Scientist: The target is the transcription antitermination protein NusB from Acinetobacter baylyi.
Target sequence: MSQTLQAAYAAKRKARRFAVQGIYEWQMSRNPVHEIEARTRVENAMHKVDLGYYHELLTQVVAQHETLDTLLVPVLDRELNALDGVELATLRLGAYELRDHLEIPYRVVLDEAIELAKHFGGADSHKYINGVLDRLASRLREAEKQQAN
Starting binder, a 64-residue minibinder: DDEEEDFEEEREKVRLMLKKLERLKRRNGGHLSRSDLNLFRLIMKILFADDDDDFFRRLRRLLR

This is the structural model for those sequences.
Amino acid sequence: MSQTLQAAYAAKRKARRFAVQGIYEWQMSRNPVHEIEARTRVENAMHKVDLGYYHELLTQVVAQHETLDTLLVPVLDRELNALDGVELATLRLGAYELRDHLEIPYRVVLDEAIELAKHFGGADSHKYINGVLDRLASRLREAEKQQAN
Amino acid sequence: DDEEEDFEEEREKVRLMLKKLERLKRRNGGHLSRSDLNLFRLIMKILFADDDDDFFRRLRRLLR
């Protein structure tokens, strides 16, 4: 049972890793997400990836990027176009999970975003991403954050 | 330099290649060529390597 839960968490973590790469590719190319997904599935070993969650993250974050950006702008310290592209992709993914996956504790959303940033970002990217998403969680998860005190 | 410092230096060089591609995209009106987009995808695979051995293995394939 404990190993099964670890496998499920790992499968979702892998889904986030592929999703952030796909979102960033979409930002750079504006190619259709179904082409990005199809290529990713062919080119990578994905049998341990939560494919349903990967598909959801990639398609929904891209489809809803404008509304996700309206959530992010008030808690950013700079213009959207001044963000590193992978930071923007990570923030969009994190904002989506905070808004649309209330079953995922906000701390888990932040921790997973920090882990993504540690692998691809500059030395301080994870601190920046954590600060932005924490402020966003104060707006979207107010009751949950108050209970975590 | 030790191996840990060499890995972080190489990772930063690879990350800076992404920033160069982002600047190129901005200069080209928001577009990258097919070959530059292929390079972008290869660089992303390198940065998302699982560990430093995988990182250098992937980097060597790019440089071939």
Each effect is worked out by comparing the interface scores a structure prediction model gives, so structures and outcomes alike are computed, not measured. The first mutant carries F40W and F48L, both in the binder's helix 2. How does it compare with the starting design, our first reference?

Colleague: Its predicted affinity decreases, so the reference stays. W40 keeps F40's contacts with the target's Y24, E25 and M28. F48 lies against V20, Q21 and F120, and its backbone hydrogen-bonds to R17. L48 still meets Q21 and F120 and leans on R17, but loses V20 and that hydrogen bond. Perhaps leucine, lacking a ring, fills the site less well, though the two substitutions aren't separated.

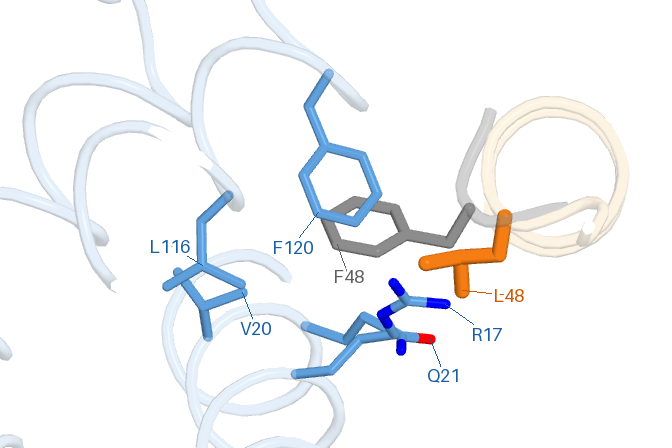
Close-up of F48L, with the old side chain gray, the new one orange, and target residues including R17, V20, Q21 and F120 blue. Here and below, any dashes link polar atoms that lie close in one sampled model; only those that persist from model to model count as bonds in the text.

Scientist: Next, L18S in helix 1, G30F in the loop, and R41M and F48Y in helix 2.

Colleague: Together they are predicted to impair binding severely, and the reference is kept. The model no longer settles on a placement for the binder, so there are no new contacts to read. In the reference, L18 only grazes Y24, G30 has no lasting contact, and R41 pairs with E25 while sitting near the like-charged R39. One possible factor is tyrosine's hydroxyl, which puts a polar group where F48 meets V20 and F120.

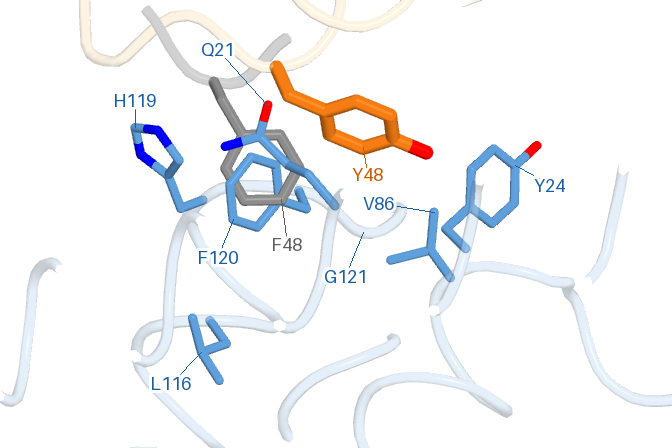
Close-up of F48Y, with target residues including Q21, Y24, H119 and F120.

Scientist: What about K25L in helix 1, K45R and F48M in helix 2, and D50Q in the loop after it?

Colleague: The modelled interaction gets much weaker, so none of these is carried forward. L25 still rests on M28, and Q50, like D50, only brushes R17. R45 keeps the positive charge but loses K45's salt bridge with E43. M48 touches R17, F18 and F120, giving up V20, Q21 and the backbone hydrogen bond to R17. New contacts elsewhere, such as R15's side chain hydrogen-bonding to the backbone of G121, don't compensate. Losing the aromatic ring at 48 may matter again, but four changes came at once.

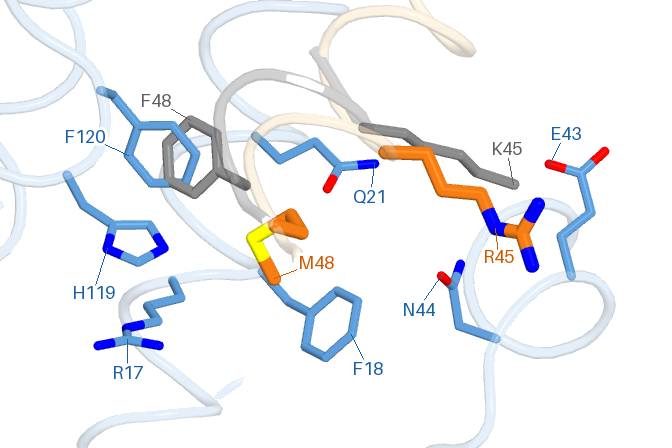
Close-up of F48M and K45R, with target residues including R17, Q21, E43 and F120.

Scientist: The next mutant has three helix 2 substitutions: L37M, M44L and L47F.

Colleague: Computed binding goes up, and all three enter the new reference. M37 stays against S29, as L37 did. L44 keeps M44's contacts with Q21 and Y24 and adds E25. Residue 47 changes most: L47 only skims H119 and F120, while F47 sits firmly on F120. L18 also settles on Y24, although R41 gives up its packing against E25 and R39. A plausible contributor is the added aromatic surface facing F120, but no mutant isolates it.

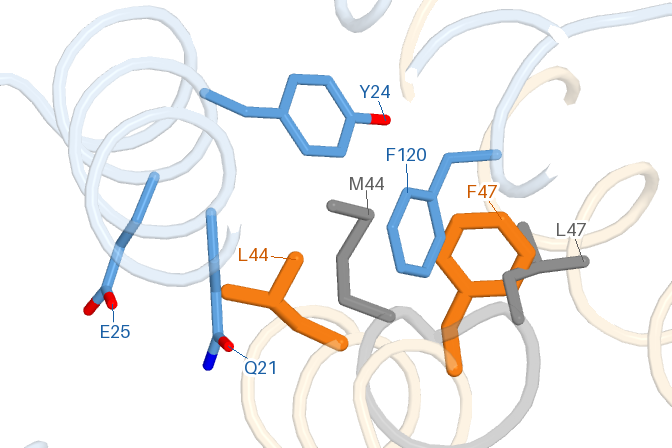
Close-up of M44L and L47F, with target residues Q21, Y24, E25 and F120.

Scientist: On that reference, try E22F and K25E in helix 1, L44V in helix 2 and A49V in the loop.

Colleague: This combination is computed to be highly unfavorable, and the reference stands. The binder loses its defined position on the target. In the reference, E22 hydrogen-bonds to Y24 and, through its side chain, to the backbone of G85; it also rests on Y24 and M28, despite the nearby negative charge of D84. K25's side chain hydrogen-bonds to the backbone of Q27. L44 covers Q21, Y24 and E25, and A49 just touches R17. Phenylalanine can't replace E22's side-chain hydrogen bonds, which may be part of the cost.

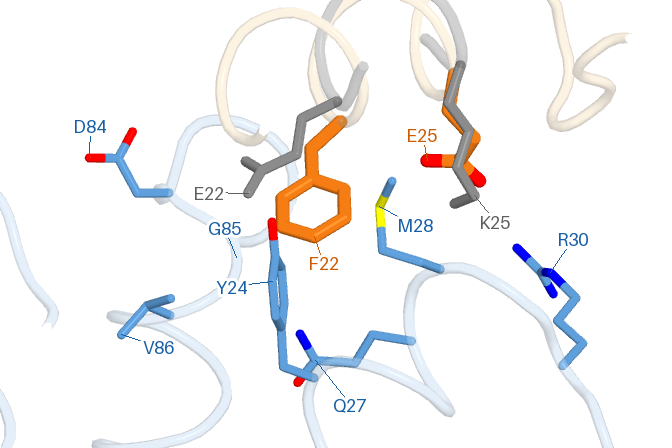
E22F and K25E laid onto the earlier design's pose, near target residues including Y24, Q27, M28, D84 and G85.

Scientist: And G30W, F48W and D50A, two loop positions and one in helix 2?

Colleague: Predicted affinity decreases sharply; nothing is adopted. Again the model finds no dependable arrangement. G30 had no lasting target contact to lose, and D50 only skirted R17 and F18. F48 was the substantial one, against Q21 and F120 with its backbone bonded to R17. Tryptophan is aromatic too, so its larger size may be the difficulty there, although W30 could also contribute.

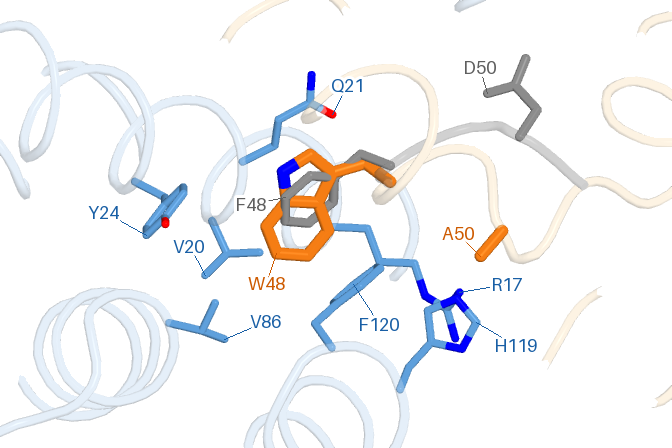
Close-up of F48W and D50A, with target residues including R17, V20, Q21, Y24 and F120.

Scientist: Now R11S in helix 1, L44G in helix 2 and A49V in the loop.

Colleague: Here the modelled interaction is far weaker than the reference's, which remains in place. No reliable pose survives. R11's side chain had hydrogen-bonded to the backbone of H119, L44 had covered Q21, Y24 and E25, and A49 had lightly met R17. Glycine has no side chain to cover that middle patch, a likely but unisolated part of the loss.

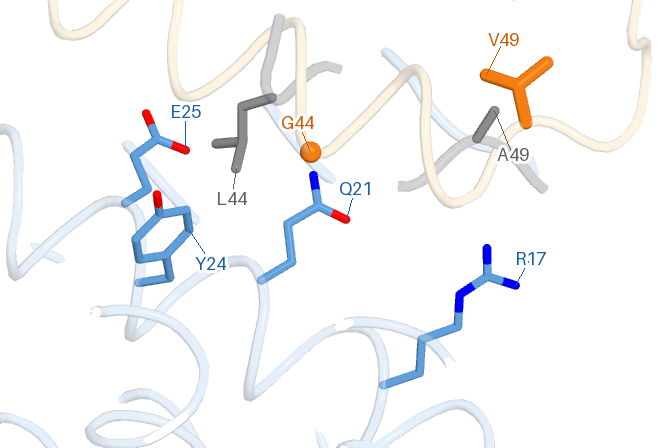
L44G and A49V laid onto the earlier design's pose, near target residues R17, Q21, Y24 and E25.

Scientist: Consider L21W and E22L in helix 1 with F40M in helix 2.

Colleague: They are predicted to impair binding badly, leaving the reference unchanged. The binder's placement becomes uncertain. L21 was marginal, just reaching M28, whereas E22 held Y24 and the backbone of G85 by hydrogen bonds, and F40 lay across Y24, E25 and M28. Leucine can't form E22's side-chain hydrogen bonds, a reasonable partial explanation, with M40's missing ring left as an open question.

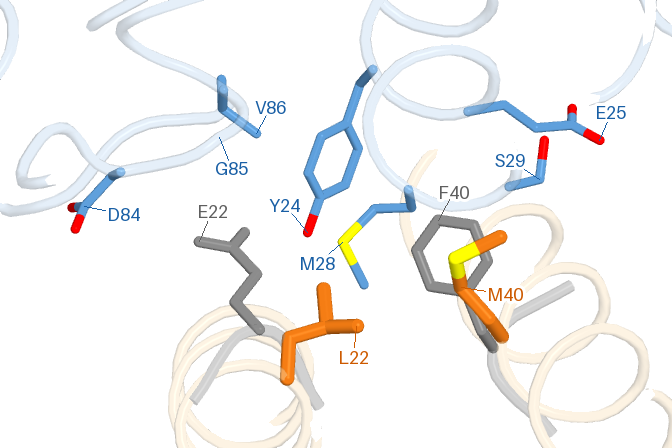
E22L and F40M laid onto the earlier design's pose, near target residues including Y24, E25, M28, D84 and G85.

Scientist: How about R15T and L21W in helix 1, plus R41Y and F48T in helix 2?

Colleague: Computed binding drops steeply, and the reference holds. The model can't commit to a binding mode. The reference had R15 against G121 and G122, L21 at the edge of M28, R41 in a salt bridge with E25, and F48 on Q21 and F120. Threonine is much smaller than phenylalanine and partly polar, so it probably covers that last site poorly; the other three changes may add to the damage.

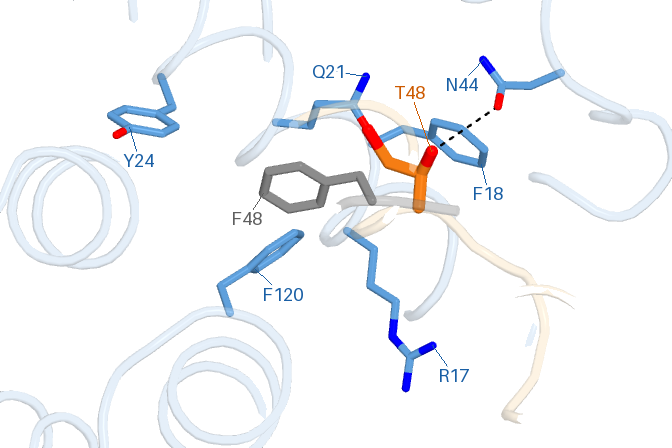
Close-up of F48T, with target residues including R17, F18, Q21, Y24 and F120.

Scientist: A smaller set: L18I in helix 1 and M37W in helix 2.

Colleague: The pair is computed to be strongly unfavorable, so L18 and M37 stay. This time the binder keeps a defined pose. I18 retains only a slight contact with Y24, while W37 still rests on S29. R41 and K45 both gain salt bridges with E43, yet E22 loses its hydrogen bond to the backbone of G85, K25 loses the one to the backbone of Q27, and F40 leaves E25. Tryptophan's bulk may disturb its surroundings, but the contacts alone don't settle why the drop is so large.

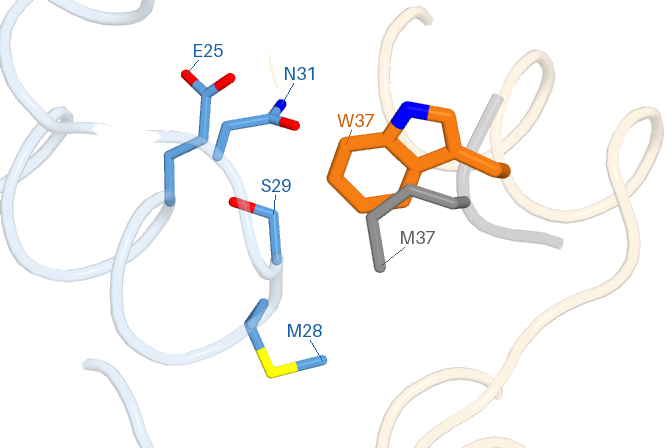
Close-up of M37W, with target residues E25, M28, S29 and N31.

Scientist: Then L21N in helix 1, F47A in helix 2, and A49L and D50A in the following loop.

Colleague: Binding is predicted to suffer greatly, and the reference is retained. The modelled complex loses its definition. L21, A49 and D50 had only light contacts, with M28, R17, and R17 plus F18 respectively. F47 had been seated on F120, and alanine is too small to offer a comparable surface. That loss is a fair suspect, not an isolated cause.

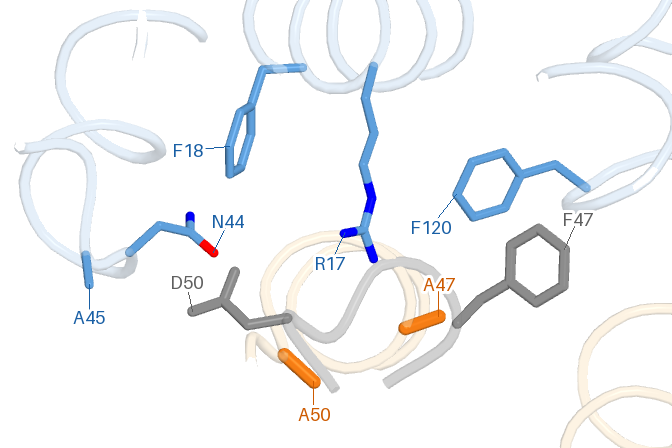
D50A and F47A laid onto the earlier design's pose, near target residues including R17, F18, N44 and F120.

Scientist: What do R11E in helix 1, L44E in helix 2 and A49G in the loop do?

Colleague: Predicted affinity falls by a wide margin; the reference carries on. No trustworthy placement emerges. What had been there was R11's side-chain hydrogen bond to the backbone of H119, L44's cover over Q21, Y24 and E25, and A49's faint contact with R17. E44 would bring a negative charge close to the target's own E25, which could plausibly repel it.

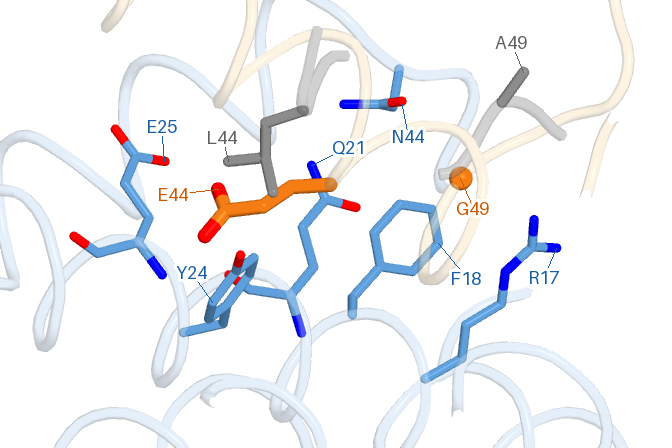
L44E and A49G laid onto the earlier design's pose, near target residues including R17, Q21, Y24 and E25.

Scientist: R11E again, now with F48Q?

Colleague: The modelled interaction becomes much weaker, and neither substitution is kept. The pose persists, so the exchange is visible. E11 merely grazes K118 and H119, without R11's hydrogen bond. Q48 gains a hydrogen bond to N44 and touches F18 and Q21, but abandons F120 and the backbone bond to R17. L44 also loses Q21, although F47 gains H119. One new polar contact seems a poor exchange for F48's aromatic surface, though R11E may share the blame.

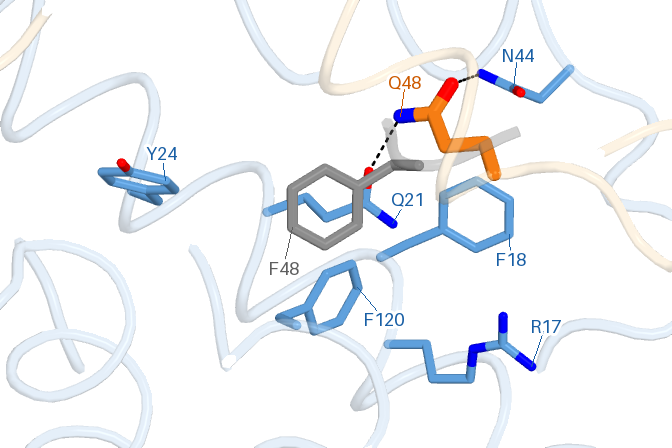
Close-up of F48Q, with target residues including R17, F18, Q21, N44 and F120.

Scientist: Next, R11H and K25H in helix 1, K45D in helix 2 and D50E in the loop.

Colleague: These are predicted to improve binding, and all four join the reference. H11 rests on F120 in place of R11's hydrogen bond to the backbone of H119. H25 stays on M28, its side chain now hydrogen-bonding to that residue's backbone instead of Q27's. D45 trades contact with E43 for a hydrogen bond to Q21 and a salt bridge with R39, though E43's like charge is close. E50 now leans on R17, and R58 gains a hydrogen bond to N44. L18 loses Y24, and R41 its salt bridge with E25. Glutamate's extra length may help it reach the basic R17, but credit can't be divided.

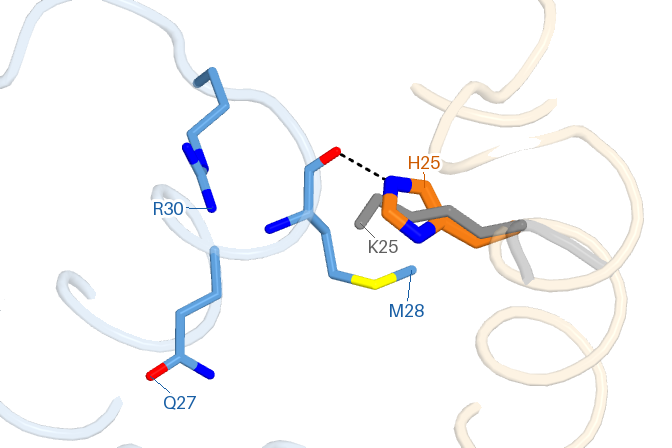
Close-up of K25H, with target residues Q27, M28 and R30.

Scientist: Two helix 2 positions now: R41M and D45P.

Colleague: Computed binding rises again, and both are carried forward. M41 still lies on E25 but no longer puts a positive charge near R39, a possible benefit. P45 gives up D45's hydrogen bond to Q21 and salt bridge with R39, keeping just a trace of contact with Q21. L18 returns to Y24, F48 reaches Y24 as well, and A49 loses a backbone hydrogen bond to R17. Proline is usually awkward inside a helix, and the contacts don't explain why it is tolerated here.

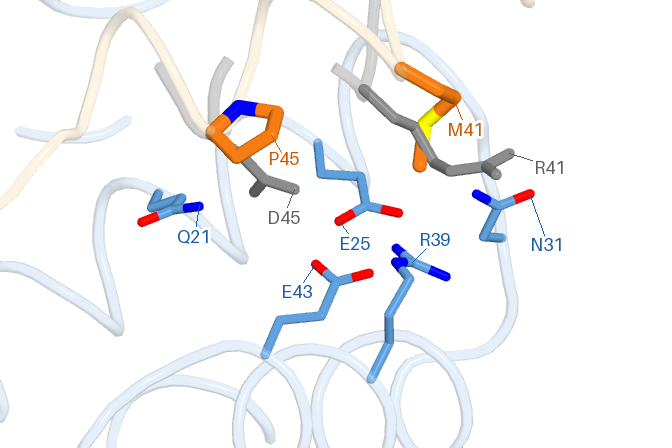
Close-up of R41M and D45P, with target residues Q21, E25, N31, R39 and E43.

Scientist: Against this reference, how do F40W and F48Y in helix 2 fare with A49D in the loop?

Colleague: The effect is heavily unfavorable by computation, so the reference is unchanged. The binder has no settled pose. F40 had covered Y24, E25 and M28; F48 had touched V20, Q21, Y24 and F120, with its backbone bonded to R17; A49 had only skimmed R17. An aspartate near R17 might be expected to help, so charge there doesn't explain the result. Tyrosine's polar hydroxyl at 48 remains a possible cause.

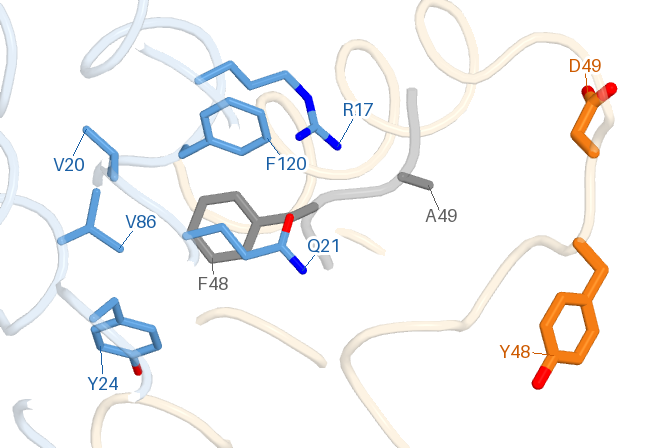
F48Y and A49D laid onto the earlier design's pose, near target residues including R17, V20, Q21, Y24 and F120.

Scientist: And R15K and L21V in helix 1 with A49R in the loop?

Colleague: Computed binding goes down a great deal, and the reference survives. K15's side chain gains a hydrogen bond to the backbone of G121, and V21 keeps L21's slight contact with M28. R49, however, has no lasting contact, E50 loses its salt bridge with K14, and R58 loses its hydrogen bond to N44. Another positive charge near K14 and R17 may be unwelcome, though the three changes aren't separated.

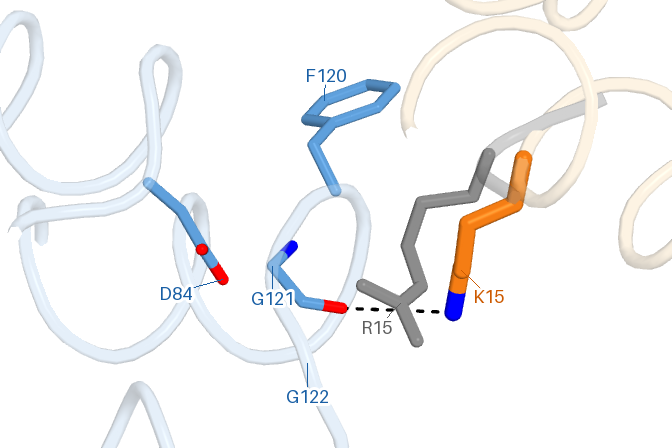
Close-up of R15K, with target residues D84, F120, G121 and G122.

Scientist: Which design is best overall, then?

Colleague: The reference from the R41M and D45P mutant, whose predicted binding is far better than the starting design's. It combines R11H, K25H, L37M, R41M, M44L, K45P, L47F and D50E.
Final binder: DDEEEDFEEEHEKVRLMLKKLERLHRRNGGHLSRSDMNLFMLILPIFFAEDDDDFFRRLRRLLR

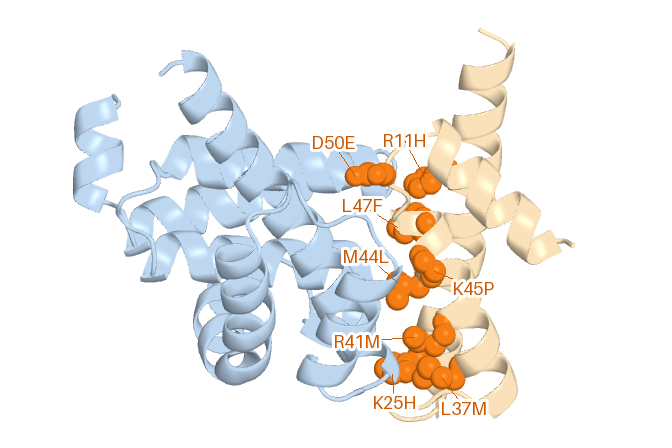
The whole final complex, with the target pale blue, the binder pale orange, and the side chains that differ from the start shown as orange spheres.

Scientist: What does this target want from a binder?

Colleague: The predictions favor an aromatic and greasy face on helix 2, centred on F48 against V20, Q21, Y24 and F120. Leucine, methionine, tyrosine, tryptophan, threonine and glutamine at 48 all appear in weaker mutants, always with other changes. F47 suits F120, F40 suits Y24 and M28, and L44 covers Y24 and E25; valine, glycine and glutamate at 44 occur only in losing sets.

Helix 1 calls for polar precision. E22 hydrogen-bonds to Y24 and the backbone of G85, and both greasy replacements sit in failed combinations. K19 forms a salt bridge with D84 but is never varied. H25 serves M28, and L18 rests on Y24.

At the edge, acidic E50 suits K14, while R58 reaches N44. Small A49 looks safest, since every replacement there belongs to a losing set. The predictions advise against polar or oversized residues at 48, negative charge facing E25, and extra positive charge near K14 and R17. Because most substitutions came in groups, these are leanings, best checked one change at a time.